# Minibinder edits against a bacterial CENP-V/GFA domain-containing protein

Target sequence: MTAPGEKTGGCHCGAVRFTARDVPDTASICHCKMCRRWTGSALVGVSLPEGNVTWEGEAHIKTLQSTRWAERAWCQRCGSHLWFRVTLASAFSGEVEIPLGLFDEPDGFVVTSEIYIDKKPDAYAFDGADTRTQMTRAECVAKFSVLGEDEAE

Starting 85-residue binder: GKQERLAALKEAVAVYAKEMEEVKDRPGMAKAYEDYKVAREGTRRVAEFVARGIIDDPEEVDELEREFRALLEKAKATLEKLRAQ

The predicted pose of the binder on its target:
């Protein structure tokens, strides 16, 4: 039994598990090239402070600094993707992006943003596009700084 | 080179800064102003990311420069249509 507001999840084989507190009910979709190649389609993820997540089975976690500014993790036994995390000091420091599909109870999340929409393959689309923010790569680059230099207005 | 093209785009964006701020609330200018802002902020951040080695794929830099320039040209065209009325 978990505490109110607490959610659990893990990799396919069960070697890596997590417990997360204060999990938001929002999710996002990223279509960038790296997310597409990491997941095989799109990353549908939940963003939360990394201090709100406790991992078990850490001996089975592999990581890769996939760019100068971000790392990705997976379970070495089954290959399940575990997180994306910005490692360069920025407005996103201290947060992790956990694939929605890892949650034991994945229902109840609302997708509020869809980014790099101009890089989405034309074979599919996520329903409900008019209910969420959609941004192209150019818009994402203009609005999101990995260096913590967002304009305050 | 690519630093020169980005600097030229940054200069082109700066030329329209006052005009875009003056008309941003005019009917019909909302999309153009948004396009202008994306071009302005995006150019600044790509130039900085290139200078710091954060983006090092030259094809991606060229694509982004063309995308920001296209947004600037769309915003300029809307402004010119507004003034012609």
């Amino acid at each position: 039994m978990t505490a109110p507001g607490e959610k659990t999840g893990g990799c396919h084989c069960g070697a890596v598990r997590f417990t997360a507190r204060d999990v938001p009910d929002t999710a996002s979709i990223c279509h960038c090239k790296m997310c597409r190649r990491w997941t095989g389609s799109a990353l549908v993820g939940v963003s939360l402070p990394e201090g709100n997540v406790t991992w078990e089975g850490e001996a089975h976690i592999k990581t890769l600094q996939s760019t100068r500014w971000a790392e990705r993790a997976w379970c070495q036994r089954c290959g399940s993707h575990l997180w994306f995390r910005v490692t360069l000091a920025s407005a996103f420091s201290g947060e992790v992006e956990i694939p929605l599909g890892l949650f034991d109870e994945p229902d109840g999340f609302v997708v509020t943003s869809e980014i790099y929409i101009d890089k989405k393959p034309d074979a599919y689309a996520f329903d409900g596009a008019d209910t969420r923010t959609q941004m192209t790569r150019a818009e994402c680059v203009a609005k999101f700084s990995v260096l913590g230099e967002d304009e305050a207005e | 080179g690519k630093q020169e093209r980005l600097a030229a785009l940054k200069e082109a964006v700066a030329v329209y800064a006052k005009e875009m701020e003056e008309v941003k609330d005019r009917p019909g200018m909302a999309k153009a102003y948004e396009d202008y802002k994306v071009a302005r902020e995006g150019t600044r951040r790509v130039a900085e990311f290139v200078a710091r080695g954060i983006i090092d794929d030259p094809e991606e830099v060229d694509e982004l420069e063309r995308e920001f320039r296209a947004l600037l040209e769309k915003a300029k065209a809307t402004l010119e249509k507004l003034r012609a009325q």

## The site

The site comprised a target helix bearing Arg137 to Lys143, the tail that follows it, and loop residues Trp69 and Leu88. The binder faced it with helices 2 and 3 and their connecting loop. All structures and binding outcomes here are a model's predictions, not measurements.

Each candidate was made from and compared with the parent, the best design up to that point. Edited residues always belong to the binder.

## The face against the target helix

Candidate 1 changed glutamate 34 to alanine, valine 38 to glutamate, glutamate 63 to leucine and phenylalanine 68 to tyrosine. The glutamates had formed salt bridges with target Lys143 and Arg137, respectively, while Val38 and Phe68 had packed around target Ala138. The candidate was much less likely to bind, by the model, and had no reliable pose. Losing salt bridges while placing an acid near target Glu139 may have been costly.

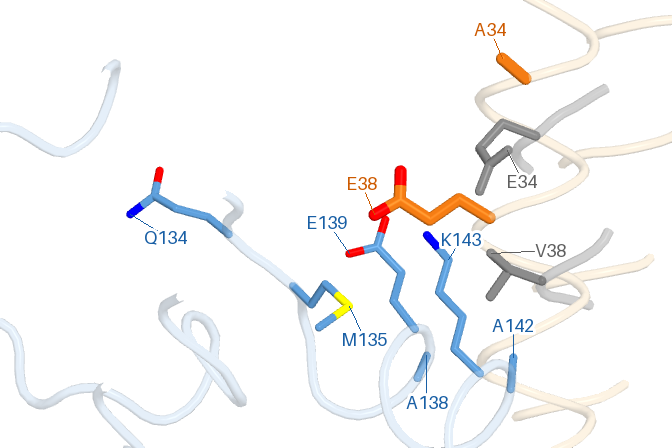
Valine 38 to glutamate and glutamate 34 to alanine, overlaid on the parent's pose near target Glu139 and Lys143, with old side chains gray, new ones orange and target residues blue. Each close-up shows one of several predicted models, with close polar atoms joined by dashes; the description keeps to bonds found in a majority of the models.

Candidate 2 combined glutamate 34 to glycine, valine 38 to phenylalanine, glycine 53 to proline and leucine 64 to serine. Gly53 had grazed target Arg68, and Leu64 had rested on target Arg137 and Val141. Binding was predicted to be severely impaired. No dependable pose emerged, perhaps because glycine weakens helices and serine offers little nonpolar surface.

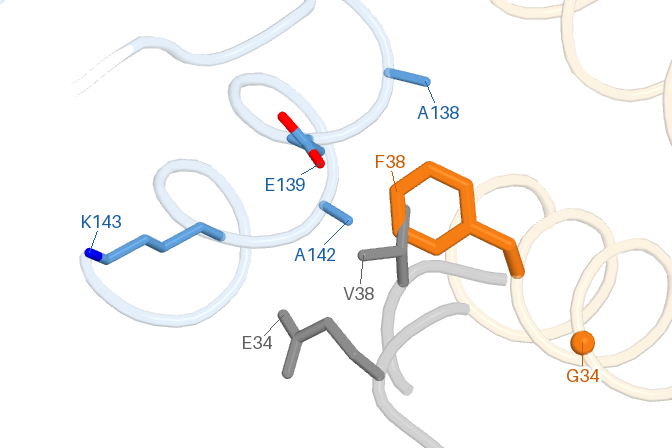
Valine 38 to phenylalanine and glutamate 34 to glycine, near target Ala138, Ala142 and Lys143.

Candidate 3 took glycine 42 to tyrosine, isoleucine 54 to tyrosine, leucine 64 to aspartate and phenylalanine 68 to lysine. Gly42 had skimmed target Val141 and Ala142, and Ile54 had packed against target Trp69, Leu88 and Leu147. It underperformed badly in silico, its placement uncertain. Charges at 64 and 68 probably suited target Val141 poorly.

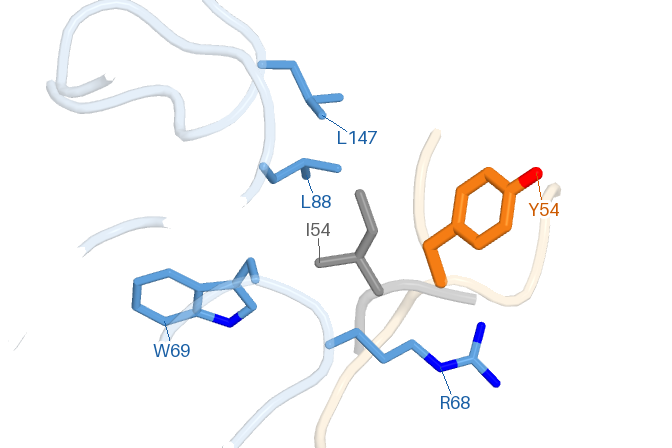
Isoleucine 54 to tyrosine, overlaid on the parent's pose beside target Trp69, Leu88 and Leu147.

Candidate 4 paired glutamate 34 to aspartate with phenylalanine 68 to serine, altering the partners of target Lys143 and of target Ala138 and Val141. The pair was predicted to be very harmful and left the pose unresolved. A shorter acid may not reach the lysine, and serine cannot fill a ring's space.

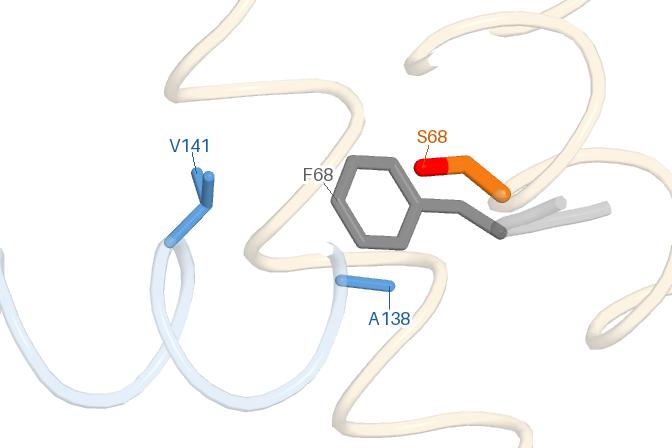
Phenylalanine 68 to serine, beside target Ala138 and Val141.

## Around the junction of the target helix and tail

Candidate 5 changed glutamate 41 to valine, glutamate 48 to asparagine, isoleucine 54 to leucine and glutamate 67 to leucine. Glu41 had touched target Ala142, Glu48 had sat near the like-charged target Glu149, and Glu67 had paired with target Arg137. The model rated it less likely to bind. With no trustworthy pose, the cause was unclear.

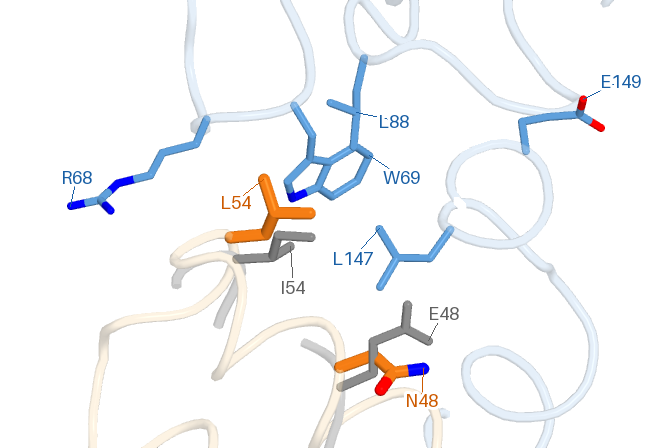
Isoleucine 54 to leucine and glutamate 48 to asparagine, near target Trp69, Leu147 and Glu149.

Candidate 6 carried arginine 45 to alanine and phenylalanine 49 to lysine. Arg45 had hydrogen-bonded to the backbone of target Ala142 and paired with target Asp150, while Phe49 had brushed target Val146. It underperformed in silico. Ala45 still packed on target Val141 and Ser145, which Lys49 only grazed. The loss of arginine's polar bonds, and of binder Glu34's salt bridge, plausibly contributed.

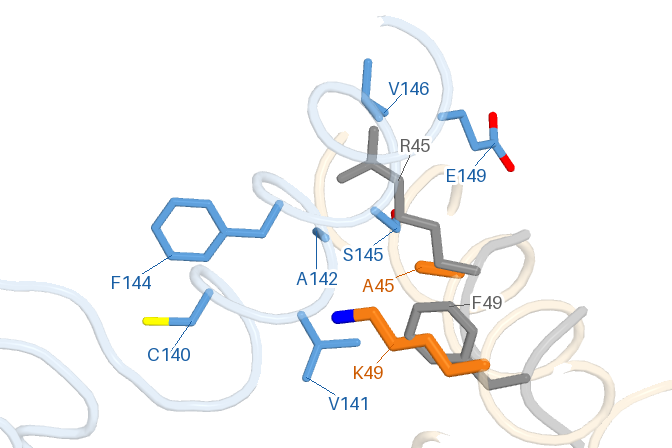
Arginine 45 to alanine and phenylalanine 49 to lysine, near target Val141, Ser145 and Val146.

Candidate 7 made the edits glutamate 34 to leucine, valine 38 to alanine, glutamate 63 to alanine and leucine 71 to isoleucine. Leu71 had lain at the edge of target Ala138, on which Val38 packed. Predicted binding fell sharply, and no convincing pose remained. As in candidate 1, acids serving target Lys143 and Arg137 had been removed together, a possible shared cause.

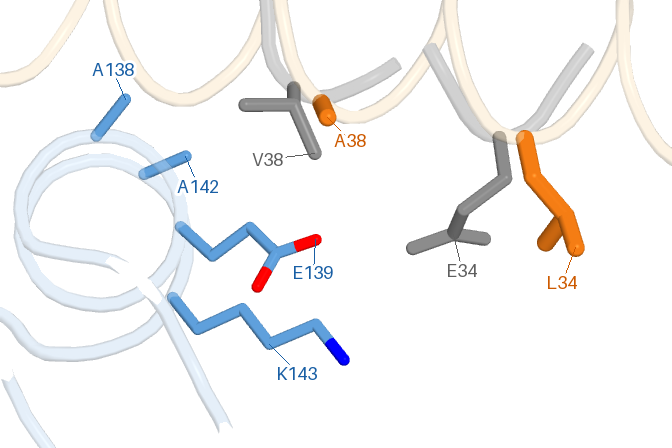
Valine 38 to alanine and glutamate 34 to leucine, overlaid on the parent's pose near target Ala142 and Lys143.

Candidate 8 changed only glutamate 41 to isoleucine, a position that packed on target Ala142. The edit was predicted to improve binding, and this design became the parent. Ile41 kept that contact. Binder Glu48 no longer crowded target Glu149, although salt bridges from binder Arg52 to target Glu149 and binder Glu60 to target Arg137 disappeared. A nonpolar neighbor may suit alanine, but the contacts did not clearly explain the gain.

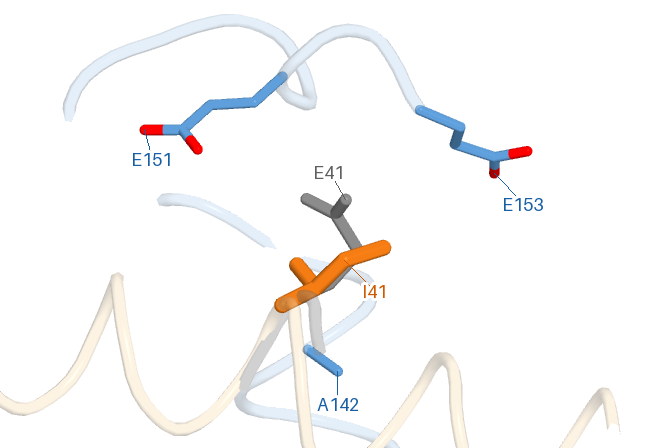
Glutamate 41 to isoleucine, with target Ala142, Glu151 and Glu153.

Candidate 9 introduced glycine 42 to arginine, arginine 44 to phenylalanine, arginine 45 to proline and glutamate 60 to glutamine. In the new parent, Arg44 and Arg45 had paired with target Glu151 and Asp150, and Glu60 had just reached target Arg137. These edits were predicted to be strongly harmful, with no credible pose. Both arginines' salt bridges were forfeited, and proline probably disrupted helix 2.

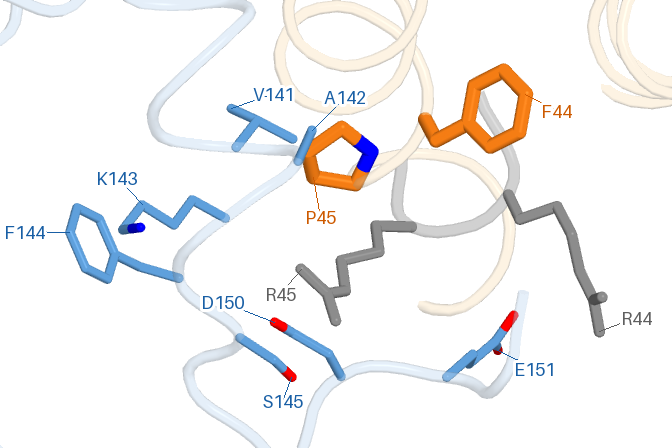
Arginine 45 to proline and arginine 44 to phenylalanine, overlaid on the parent's pose near target Asp150 and Glu151.

## The binder loop and its flanking helices

Candidate 10 changed glycine 53 to histidine, isoleucine 54 to threonine, glutamate 67 to glutamine and leucine 71 to isoleucine. Gly53's backbone had hydrogen-bonded to target Arg68, and Glu67 had paired with target Lys119 and Arg137. By the model, it was far less likely to bind, and its position was uncertain. Glutamine lacks the charge for those pairings, and threonine probably covered target Trp69 less well.

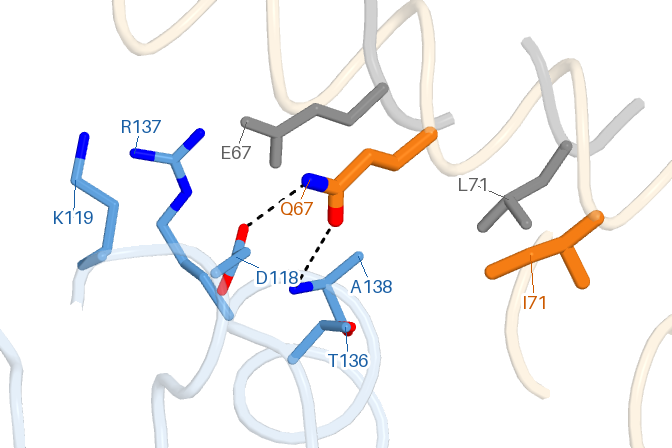
Glutamate 67 to glutamine and leucine 71 to isoleucine, near target Lys119, Arg137 and Ala138.

Candidate 11 combined valine 38 to isoleucine, glycine 42 to arginine, glutamate 60 to tyrosine and glutamate 67 to tyrosine. Val38 and Gly42 had bordered target Ala142, and both acids had faced target Arg137. It underperformed greatly in silico and yielded no reliable pose. Bulk at 42 and lost negative charge were both plausible causes.

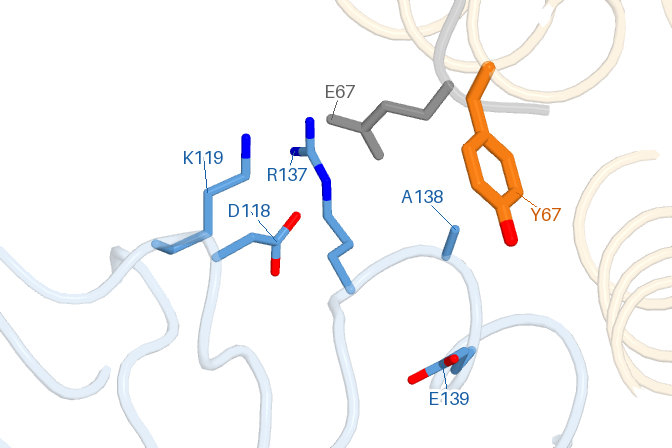
Glutamate 67 to tyrosine, overlaid on the parent's pose near target Asp118, Lys119 and Arg137.

Candidate 12 took glycine 42 to proline, arginine 52 to isoleucine, glutamate 60 to proline and glutamate 63 to glutamine. Arg52 had packed on target Leu147 and hydrogen-bonded through its backbone to target Arg68, while Glu63 had paired with target Arg137. A large impairment of binding was predicted. The pose was undetermined, and prolines may have distorted both helices.

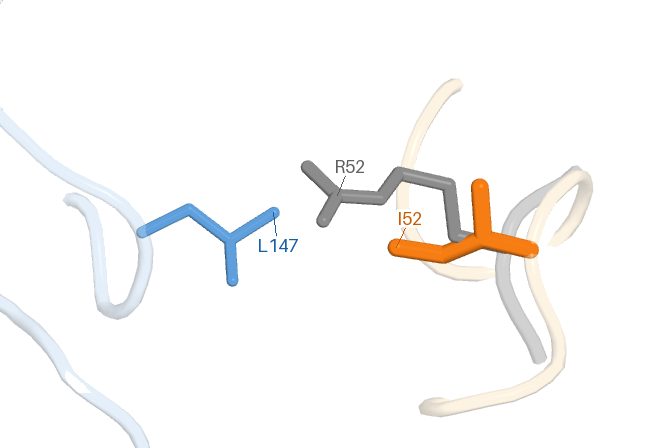
Arginine 52 to isoleucine, overlaid on the parent's pose beside target Leu147.

Candidate 13 paired valine 38 to tyrosine with phenylalanine 49 to leucine. Val38 had fitted against target Ala138, Glu139 and Ala142, and Phe49 against target Leu147. The result was much less likely to bind, by the model, and lacked a dependable pose. A ring may be too large at 38, consistent with candidate 2, though neither isolated that edit.

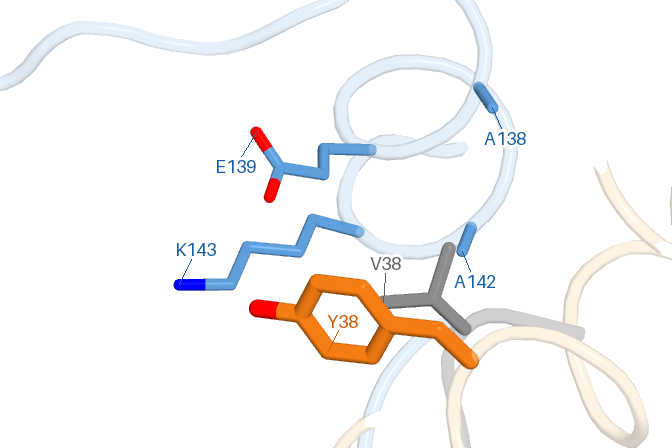
Valine 38 to tyrosine, beside target Ala138, Glu139 and Ala142.

Candidate 14 carried arginine 44 to tryptophan, isoleucine 54 to glutamine, glutamate 60 to arginine and glutamate 63 to aspartate. These positions had met target Glu151, the Trp69 patch and, for both acids, Arg137. The set was predicted to be highly harmful, leaving no clear pose. Binder Arg60 may have repelled target Arg137, and glutamine is a poor match for a hydrophobic patch.

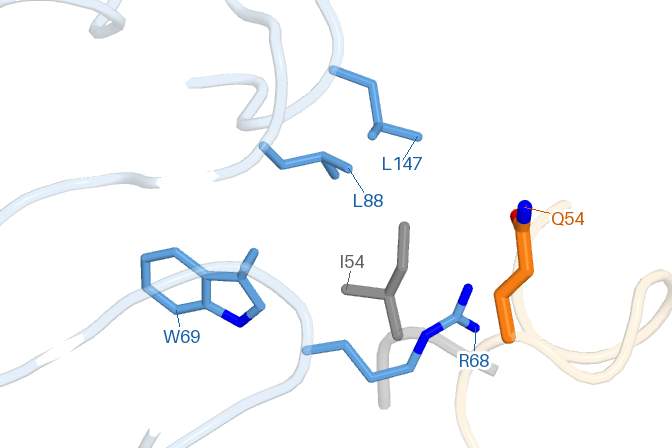
Isoleucine 54 to glutamine, overlaid on the parent's pose beside target Trp69, Leu88 and Leu147.

## Binder helix 2 along the target tail

Candidate 15 changed valine 38 to isoleucine, arginine 45 to glutamate, alanine 51 to glutamate and isoleucine 54 to alanine. Ala51 had made no lasting contact, whereas Arg45 had bonded to target Ala142 and Asp150. Binding was predicted to be impaired. Ile38 kept valine's contacts, Glu45 hydrogen-bonded to target Ser145, Glu51 stayed uninvolved, and Ala54 packed only on target Arg68. New salt bridges elsewhere apparently could not offset losing arginine's bonds and the hydrophobic packing at 54.

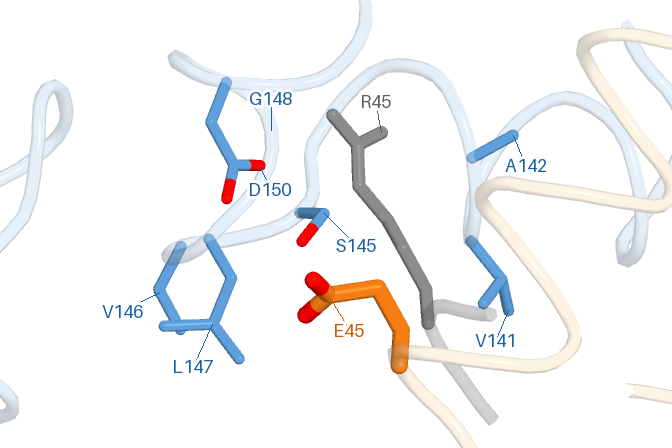
Arginine 45 to glutamate, near target Ala142, Ser145, Leu147 and Asp150.

Candidate 16 combined valine 38 to isoleucine, isoleucine 41 to glutamate, phenylalanine 49 to tyrosine and phenylalanine 68 to tyrosine. Val38 and Ile41 had packed on target Ala142, Phe49 on target Leu147, and Phe68 on target Ala138 and Val141. It outperformed the parent in silico and replaced it. Tyr49 hydrogen-bonded to the backbone of target Phe144 and Val146, and Tyr68 to that of target Ala138. Ile38 packed on target Glu139, and the restored Glu41 on target Ala142. The hydroxyls probably helped by adding bonds while the rings still packed, but no edit was isolated, and Tyr68 had not rescued candidate 1.

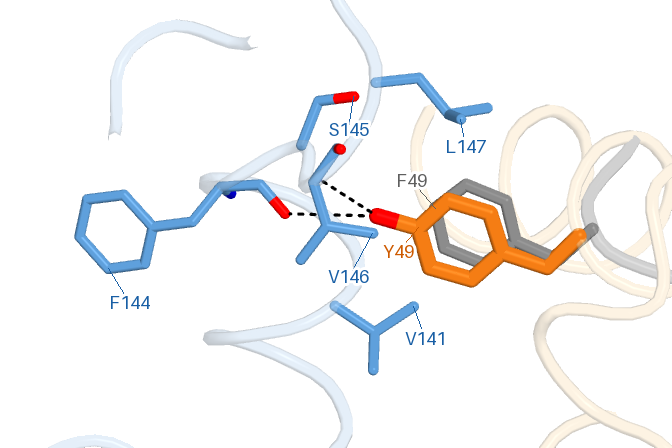
Phenylalanine 49 to tyrosine, beside target Phe144, Val146 and Leu147.

Candidate 17 paired lysine 2 to arginine with glutamate 48 to isoleucine. Lys2 had made no persistent target contact, and Glu48 had packed on target Leu147. The pair was predicted to be helpful and was kept. Arg2 remained out of contact, while Ile48 packed on target Glu153. Binder Ile38 gained target Ala142, and binder Arg52 left target Leu147 to hydrogen-bond with the backbone of target Ala152. Removing an acid beside the acidic tail may have helped, although the edits were not tested separately.

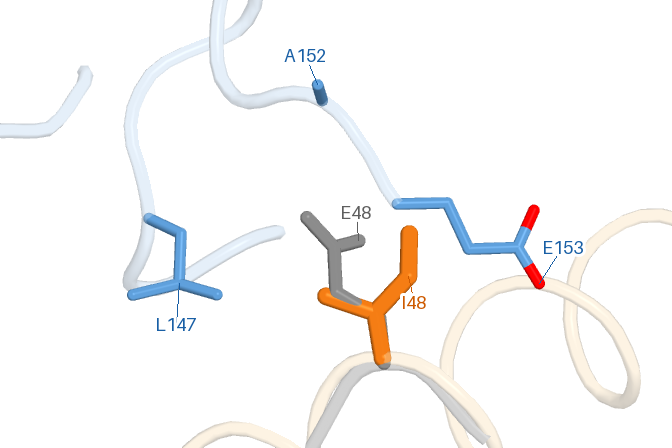
Glutamate 48 to isoleucine, with target Leu147, Ala152 and Glu153.

## The whole interface

Candidate 17 was the best overall, with a confidently modelled interface, and was predicted to be far more likely to bind than the start. It carried Arg2, Ile38, Ile48, Tyr49 and Tyr68, with position 41 back at glutamate.

Final binder: GRQERLAALKEAVAVYAKEMEEVKDRPGMAKAYEDYKIAREGTRRVAIYVARGIIDDPEEVDELEREYRALLEKAKATLEKLRAQ

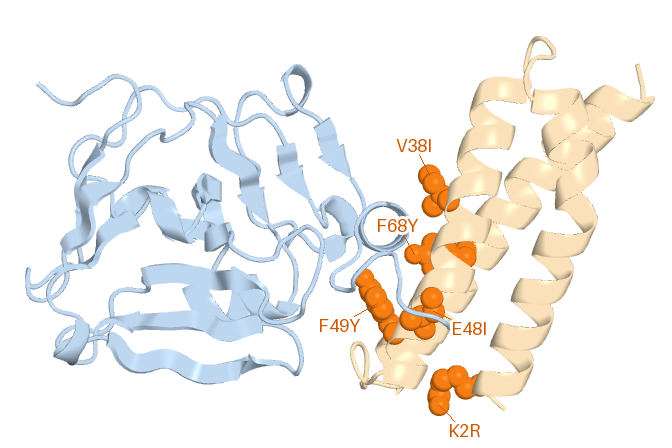
The final complex, with the target pale blue, the binder pale orange and side chains differing from the start as orange spheres.

The predictions favored a nonpolar center flanked by complementary charges, although most edits were judged only in groups. On the binder, that meant valine or isoleucine at 38 and leucine at 64 against the target helix, and isoleucine at 54 against target Trp69 and Leu147. Arginine at 45 and tyrosines at 49 and 68 combined packing with bonds to the target backbone. Glutamate at 34 served target Lys143, and glutamates at 60, 63 and 67 served target Arg137. Isoleucine appeared to suit 48 beside the acidic tail, while 41 accepted glutamate or isoleucine.

The predictions disfavored combinations that stripped away the acids facing target Lys143 and Arg137, put rings at 38 or bulk at 42, placed small or charged residues at 54, 64 or 68, replaced Arg45, or introduced proline into the helices.